# Reading the interface between a nanobody and a ferredoxin

Our target is the ferredoxin subunit of a non-heme iron oxygenase: MARFIEVARVEDVAPGTATVVQVGAAELALVNVNGTFFAIDNECTHRGGFLGEGEINTDWSDWAIECPLHGSVFDVRTGEVLNPPAPTPVRTYPVEVDGGVVKVSTE

Our starting binder is a nanobody of 114 residues: QVQLQESGGGLVQAGGSLRLSCAASGSTSGISGMGWYRQAPGKQREFVAISTNNAINYAGSVKGRFTISRDNAKNTVYLQMNSLEPEDTAVYYCNVPLGRKEYWGQGTQVTVSA

Predicted structure:
């Protein structure tokens, strides 16, 4: 069974924003898209940059997070690269919301 | 080019269940996620669920009642919908996000009567 770990409260991550969270040894970006939460690797696959410090770029889609360092864009649903220079996708992680608490599994 | 074929919609009483299916065909080798959206009359299309190679995510309104699953060998995604409520009435669309493109099915009507 996947183990889910509390990473945030719903009210602490506004819709349309992202934040950095820690799940065990993993550092992830937690992204709130219109009340639905997605979790992906925090580190952009190009040369770092923290996706949880990035912005949702609705010029691409509602699901597009932009790395603040070099402007790579990823789809938070799939982790796929929407805009270079990032060469490879980031991983996505299961998210549960229960009782106003956001939980993520890295297993 | 990806083509999506949905099935399984219909009329059901509140509290009932339906299972939707969506088969992908065409150039499917790059698909990493398949999902479901829905659109009720007079409302915007909204996210329901997605299954990717690494994760499953649900809209909060359906969590615990709906289950998404995939059969990768058949390029098919399913949506098991339990404990249906009249508010779940909508056209349900299969979706494949693939790079900068989004592929959509024609939609299947789900109607939940009180």
């Amino acid at each position: 069974m996947a183990r889910f770990i509390e990473v945030a409260r719903v009210e602490d991550v506004a819709p349309g924003t992202a934040t950095v969270v820690q799940v065990g040894a993993a550092e992830l970006a937690l992204v709130n898209v219109n009340g639905t939460f997605f979790a992906i690797d925090n580190e952009c696959t190009h040369r770092g940059g923290f996706l949880g410090e990035g912005e949702i770029n609705t010029d691409w889609s509602d699901w597009a997070i932009e790395c603040p360092l070099h402007g790579s864009v990823f789809d938070v649903r799939t982790g796929e690269v929407l805009n270079p220079p990032a060469p490879t996708p980031v991983r996505t992680y299961p998210v549960e919301v229960d009782g106003g608490v956001v939980k993520v599994s890295t297993e | 080019q990806v083509q999506l074929q949905e099935s399984g919609g219909g009329l059901v009483q509140a509290g009932g269940s339906l299972r939707l299916s969506c088969a992908a065909s065409g150039s499917t080798s790059g698909i990493s996620g398949m999902g479901w959206y829905r659109q009720a009359p007079g409302k915007q299309r909204e996210f329901v669920a997605i299954s990717t190679n690494n994760a499953i995510n649900y809209a909060g309104s359906v969590k615990g009642r709906f289950t998404i699953s995939r059969d990768n060998a058949k390029n098919t995604v399913y949506l098991q919908m339990n404990s249906l409520e009249p508010e779940d009435t909508a056209v349900y669309y299969c979706n494949v996000p693939l790079g900068r493109k989004e592929y959509w099915g024609q939609g299947t009507q789900v109607t939940v009567s009180a």

Residues are numbered sequentially along each chain, not by an antibody scheme. Every structure here is predicted, and every statement about binding is inferred from those predictions, with nothing measured.

Let's look at the site. On the target, R77, T78 and E80 lie in a loop, with W60, W63 and L82 on one flank of the site and F38 and the stretch from R91 to E96 on the other. The nanobody surrounds target R77 with Y37 from its framework, I50 from CDR2, and P97 and E102 from CDR3. Its CDR1 reaches target E80, while CDR2 runs along target T92 to V95.

Each variant is made from the best design so far, which we call the working design, and is compared with it.

## CDR2 and the surface around target T92

We begin with N54W+A55S+E102D. In CDR2, N54 only grazes target R91, T92 and P94, and A55 rests against target T92, Y93 and P94. In CDR3, E102 forms a salt bridge with target R77, close to the like charge of target D75.

The variant is expected to enhance affinity, and it becomes the working design. W54 lies against target R91 and T92, S55 hydrogen-bonds to T92 while still touching Y93 and P94, and D102 keeps both charged neighbours. Elsewhere, binder S32 and P97 gain some packing, while F47 and N57 lose some. A broader surface and a new hydrogen bond plausibly help, but we cannot divide the credit from this variant alone.

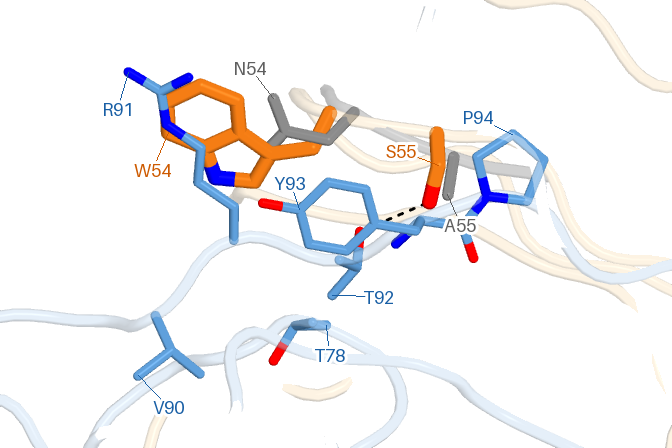
N54W and A55S beside target R91, T92, Y93 and P94, with old side chains in gray, new ones in orange and target residues in blue. Dashes in these pictures mark polar contacts in a single prediction; the text follows the consensus of the predictions, so the two can differ.

Now take T52L+S55E+P97H. Binder T52 and S55 both hydrogen-bond to target T92, T52 also touches target T78, and P97 sits against target R77 and T78. We expect a large reduction in affinity, so the working design stays. The binder cannot be placed reliably, which leaves lost hydroxyls and crowding as guesses.

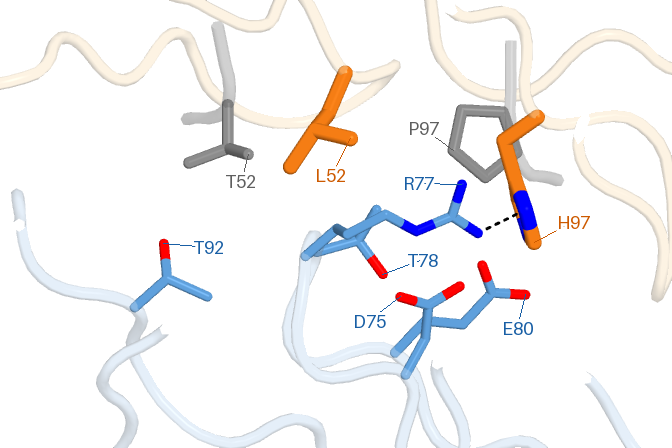
T52L and P97H near target R77, T78 and T92.

T52S removes a methyl group from the threonine that touches target T78 and bonds to target T92. This is expected to enhance affinity, and we carry it forward. The serine keeps the hydrogen bond, although both it and binder P97 lose their packing against T78. The hydroxyl seems to be the useful part, but the contacts do not explain the gain.

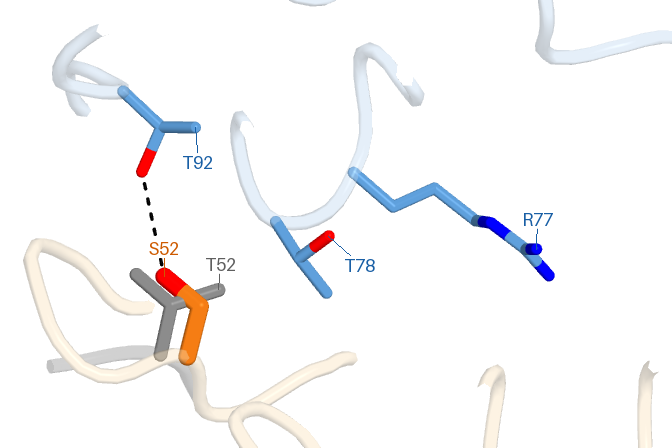
T52S with target R77, T78 and T92.

Next comes S32H+G33T+S55T. In CDR1, S32 touches and hydrogen-bonds to target E80 and G33 skims target T78, while S55 in CDR2 bonds to target T92. Predicted affinity falls sharply, and we set the variant aside. No trustworthy complex emerges. All three side chains grow, so any of them might be short of room.

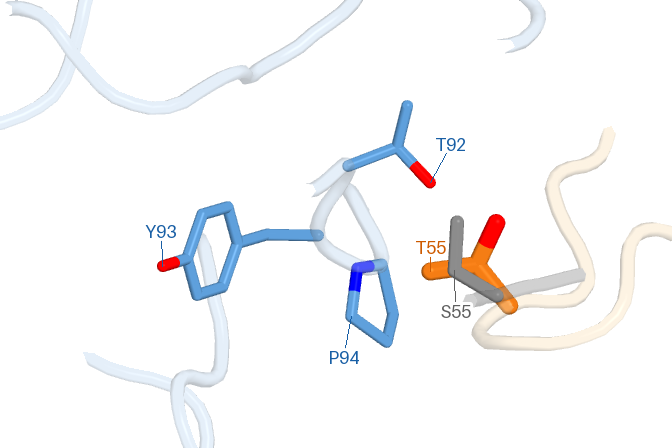
S55T beside target T92, Y93 and P94.

In N57S+P97L, we replace the CDR2 asparagine that bonds to the backbone of target V95 and the proline lying against target R77. The pair is expected to reduce affinity greatly and is not kept. S57 loses the backbone bond and merely brushes target F38. L97 touches target R77 and T78, and binder S32 gives up its bond to target E80. Packing is gained in places, but apparently it cannot make up for the lost bonds or the lost rigidity of proline.

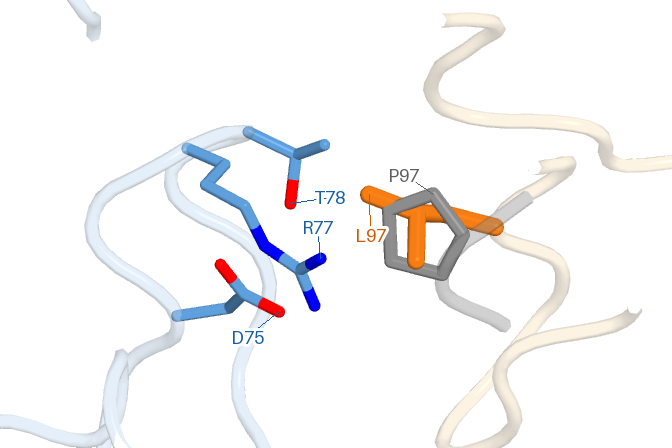
P97L with target D75, R77 and T78.

What about S55Y alone? The serine bonds to target T92 and nestles against Y93 and P94. With tyrosine there, expected affinity drops steeply, so serine stays. The prediction settles on no dependable arrangement, which suggests that a large ring does not fit where the small side chain sits.

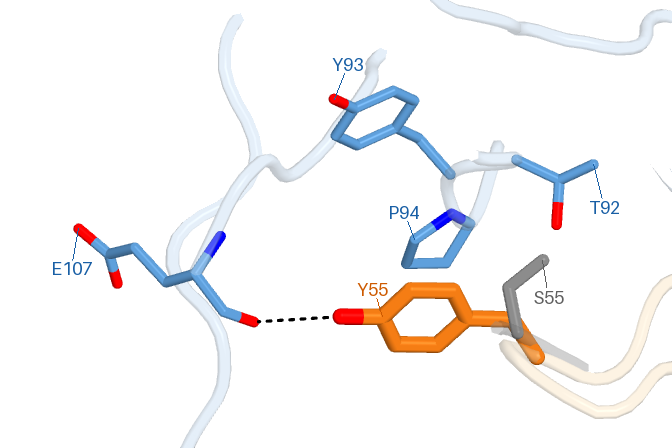
S55Y near target T92, Y93, P94 and E107.

W54N restores the starting residue in place of the tryptophan that covers target R91 and T92. It is expected to reduce affinity by a wide margin, and we keep W54. The asparagine still touches T92 but loses R91. This single replacement isolates the value of tryptophan, probably because its broad ring offers arginine a surface that a small amide cannot.

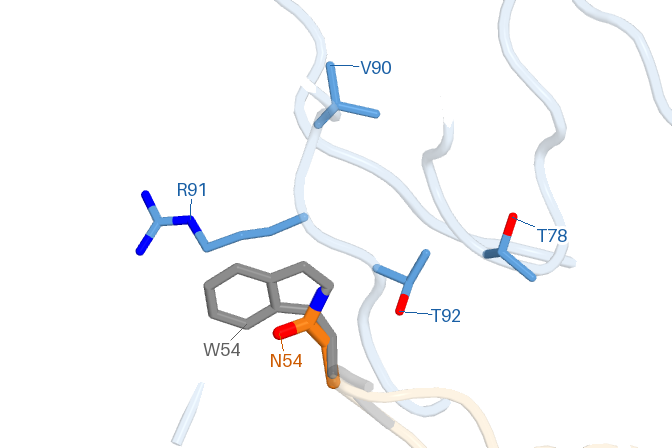
W54N beside target V90, R91 and T92.

S52T+W54N restores two starting residues, replacing the serine bonded to target T92 and the tryptophan against target R91 and T92. Predicted affinity is far lower, and the working design stands. Binder T52 keeps the hydrogen bond, and it and P97 regain target T78, but N54 hardly reaches R91 or T92. The recovered packing seems a poor substitute for the ring.

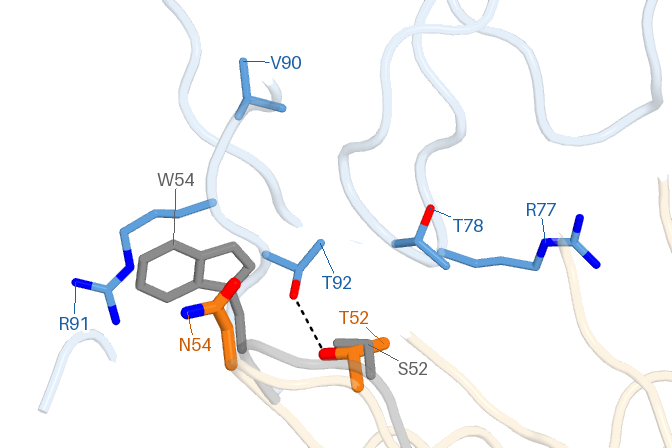
S52T and W54N with target T78, R91 and T92.

## Across the three CDRs

Consider G33Y+R100Y+D102E. Binder G33 lies at the edge of target T78. In CDR3, R100 leans on target W60 and bonds to target N83 and the backbone of L82, while D102 pairs with target R77. Together these replacements are expected to reduce affinity severely, and none is retained. We have no reliable structure to read. Bulk at 33 and the loss of arginine's hydrogen bonds are likelier causes than E102, which makes the salt bridge in the starting design.

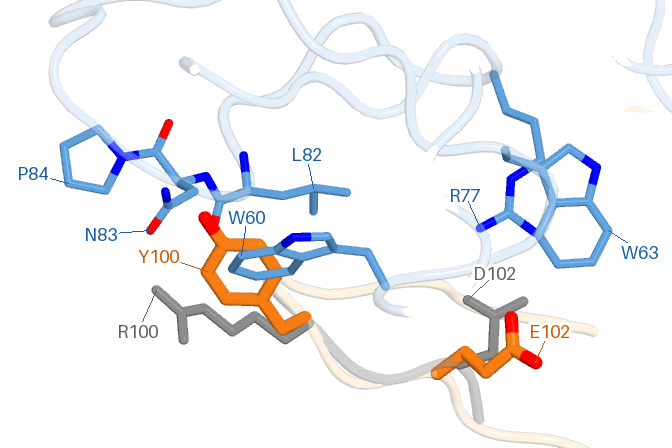
R100Y and D102E, laid onto the earlier design's pose, near target W60, R77, L82 and N83.

G33L+S55D changes that same glycine by target T78, along with the serine bonded to target T92. A large loss of affinity is predicted, so we move on without it. The binding geometry is uncertain. Leucine may crowd the interface, or aspartate may pay a price for burying its charge.

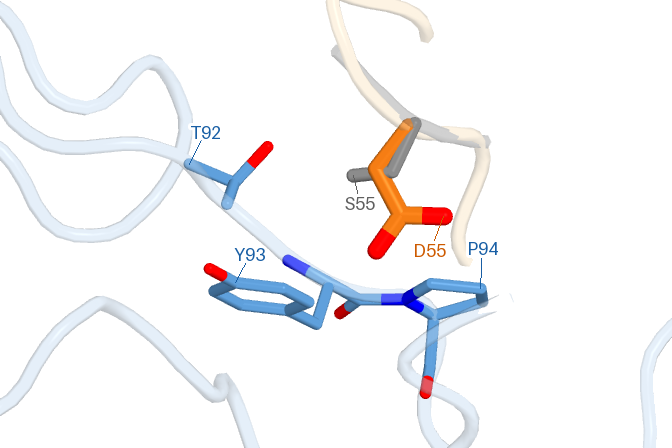
S55D, laid onto the earlier design's pose, beside target T92, Y93 and P94.

With N57F, an aromatic ring replaces the amide that bonds to the backbone of target V95. We expect this to reduce affinity substantially, and asparagine remains. The ring does find contacts, against target F38, T92 and Y93, but it cannot make the hydrogen bond. Serine here also loses that bond, so this position appears to need a polar group with the right reach.

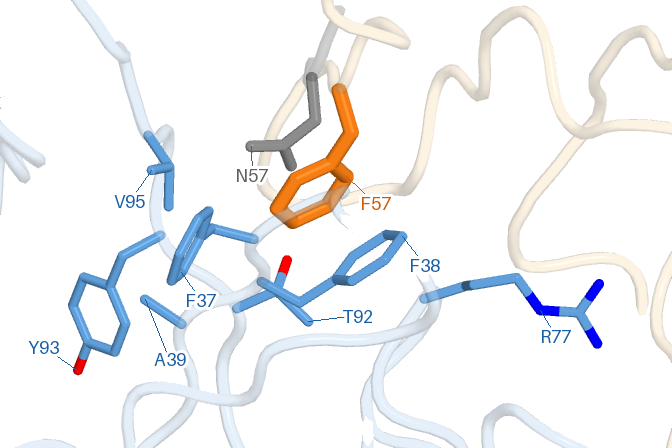
N57F among target F38, T92, Y93 and V95.

S55Y+D102Q alters the binder's serine at target T92 and its salt bridge to target R77. Modelled affinity is much reduced, and the variant is dropped. The nanobody adopts a different pose, with Y55 against target P89, V90 and R91, and Q102 touching target W63 and hydrogen-bonding to R77. That shift fits the idea that tyrosine lacks room in the serine's place, though the lost charge may matter too.

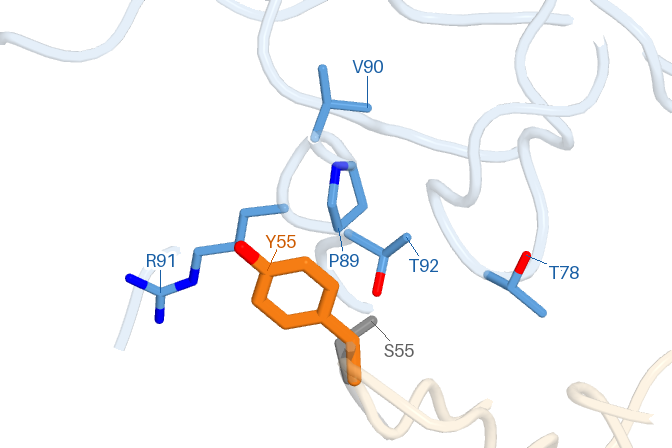
S55Y near target P89, V90 and R91, with the old binder laid onto the new pose.

In S55W+G99L, the serine at target T92 changes together with a CDR3 glycine that just reaches target L82. This is expected to reduce affinity heavily, leaving the working design as it is. No convincing placement is found. After tyrosine, we might suspect the ring at 55, but we cannot separate its effect from the leucine's.

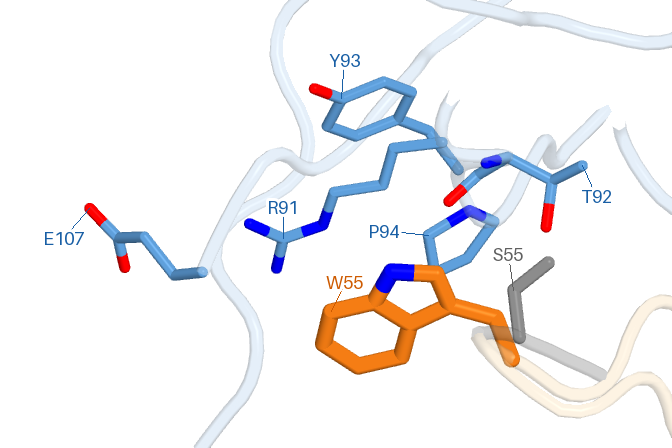
S55W with target R91, T92, Y93 and P94.

S52A+S55G+N57D replaces both serines that bond to target T92 and the asparagine that bonds to the backbone of target V95. The expected result is far weaker binding, so all three old residues stay. The model offers no dependable contacts. Chemically, both hydroxyls disappear and the amide becomes a charged group unable to donate a hydrogen bond, which may leave CDR2 without its polar anchors.

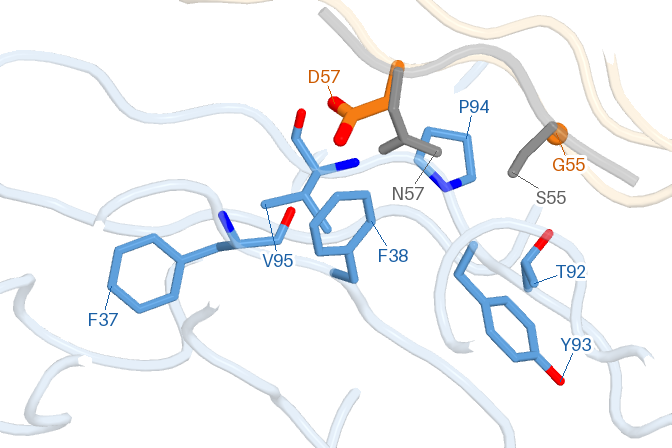
S55G and N57D near target F38, T92, P94 and V95.

## Around the target loop from R77 to L82

We turn to S32A+L98G. Binder S32 touches and bonds to target E80, whereas L98 in CDR3 has no lasting contact with the target. The pair is expected to enhance affinity and joins the working design.

A32 rests against target T78 and E80, and G98 still makes no steady contact. Binder P97 regains target T78, and R100 bonds to the backbone of target D59. Binder D102 is no longer close to the like charge of target D75, although binder N95 loses a bond to target R77. Alanine may fit more snugly, or glycine may let CDR3 settle differently; neither is tested alone.

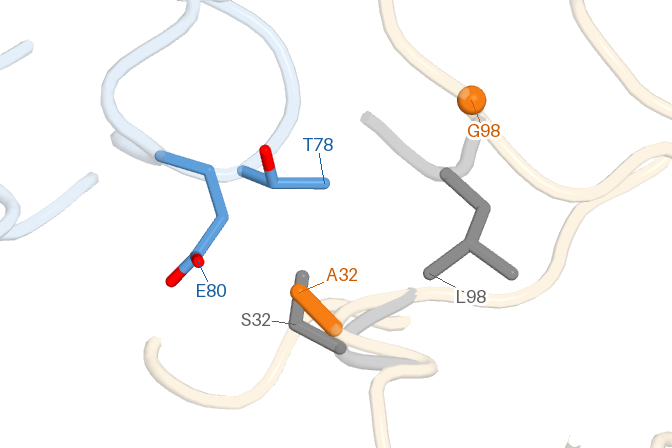
S32A and L98G with target T78 and E80.

G99K puts a long, charged side chain where glycine lightly brushes target W60, S61 and L82. Affinity is expected to be essentially unchanged, and we keep glycine. Lysine lies against L82, but binder R100 loses its contacts with target D59 and W60, and binder D102 is again near target D75. The gain and the losses may cancel.

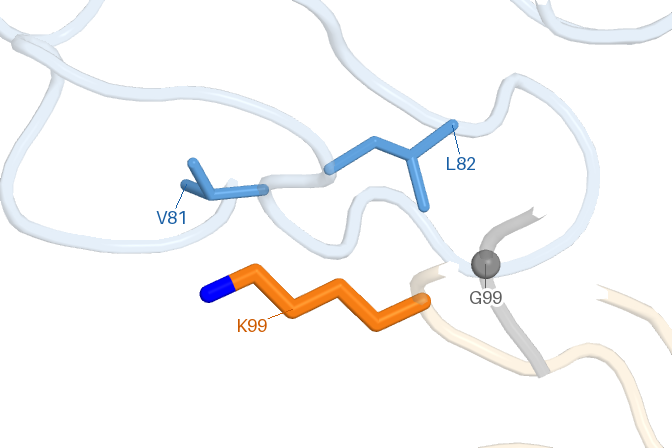
G99K beside target V81 and L82.

N53P changes a CDR2 residue with no consistent target contact. Predicted affinity holds about level, so it is not adopted. Proline grazes target T78, while neighbouring binder S52 loses its packing there and trades its bond to target T92 for one to the backbone of target R77. One hydrogen bond perhaps compensates for the other.

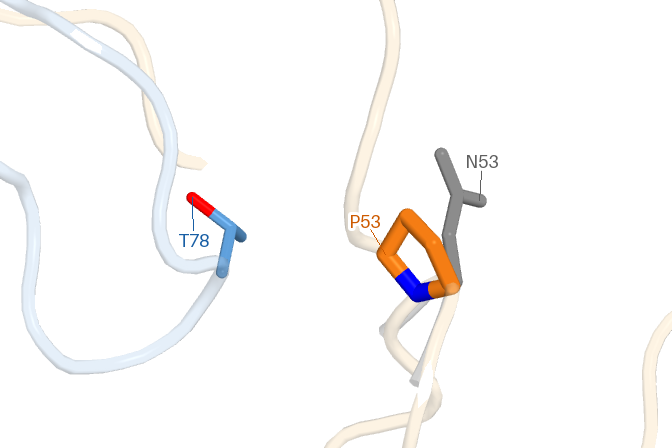
N53P near target T78.

P97W replaces the CDR3 proline seated against target R77 and T78. It is expected to reduce affinity markedly, and proline stays. With no credible complex to inspect, we can only infer that tryptophan is too large or that the loop needs proline's constrained backbone.

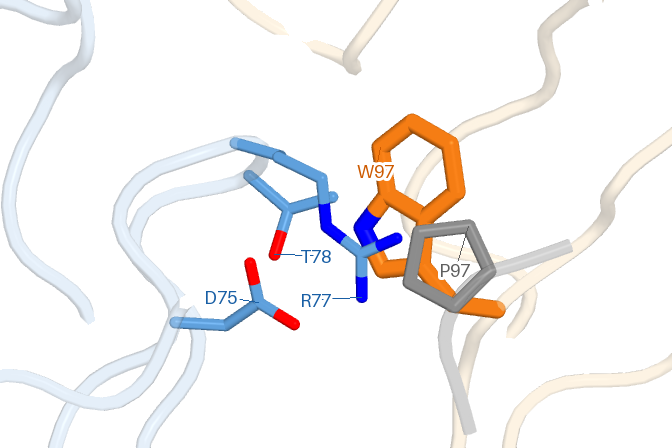
P97W, laid onto the earlier design's pose, with target D75, R77 and T78.

P97R brings a positive charge to that same seat against target R77 and T78. The prediction is a steep reduction in affinity, so we leave it behind. Again the binder has no reliable placement. Repulsion from R77 could contribute, but variants carrying histidine, leucine and tryptophan here also fare badly, so size or loop shape is the more general explanation.

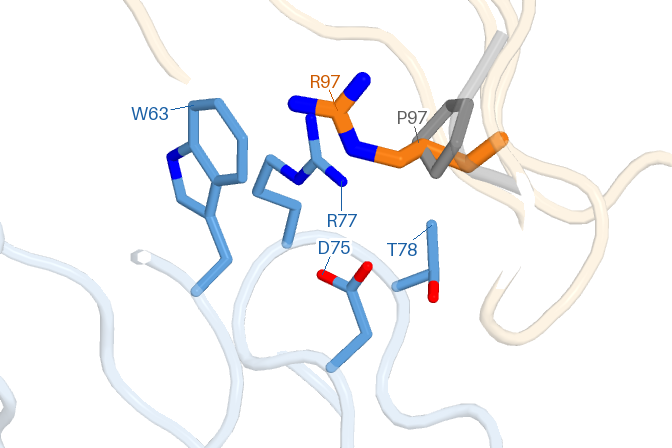
P97R, laid onto the earlier design's pose, near target W63, D75, R77 and T78.

## The whole interface

The best design overall carries S32A+T52S+N54W+A55S+L98G+E102D: QVQLQESGGGLVQAGGSLRLSCAASGSTSGIAGMGWYRQAPGKQREFVAISSNWSINYAGSVKGRFTISRDNAKNTVYLQMNSLEPEDTAVYYCNVPGGRKDYWGQGTQVTVSA

Together, these replacements are expected to enhance affinity greatly over the starting nanobody, and the interface is predicted with confidence.

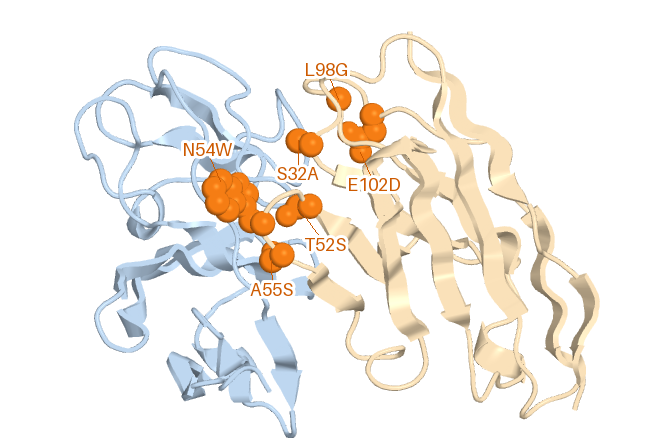
The final complex, with the target in pale blue, the binder in pale orange and side chains that differ from the start as orange spheres.

So what does this target want from a binder? Along target R91 to V95, the predictions favor one broad ring among small polar side chains. Binder W54 covers target R91 and T92, serines at 52 and 55 hydrogen-bond to T92, and N57 reaches the backbone of target V95. Single replacements support the choices at 52, 54 and 57.

Around target R77, they favor a compact proline at binder position 97, and the best design keeps an acidic partner at 102. Binder Y37 and I50 complete that enclosure, while framework F47 meets target T36 and F38, and K63 forms a salt bridge with target E96; those four binder positions are never varied. The favored design also has small residues at 32 and 33, glycine at 98, and R100 reaching target D59 and W60, though this evidence comes from combined replacements.

The predictions argue against a large ring at 55, against replacing P97 with something bigger, and against giving up W54 or the backbone bond from N57. Less certainly, they disfavor bulk at 33. As phenylalanine at 57 shows, touching more of this target does not by itself raise predicted affinity.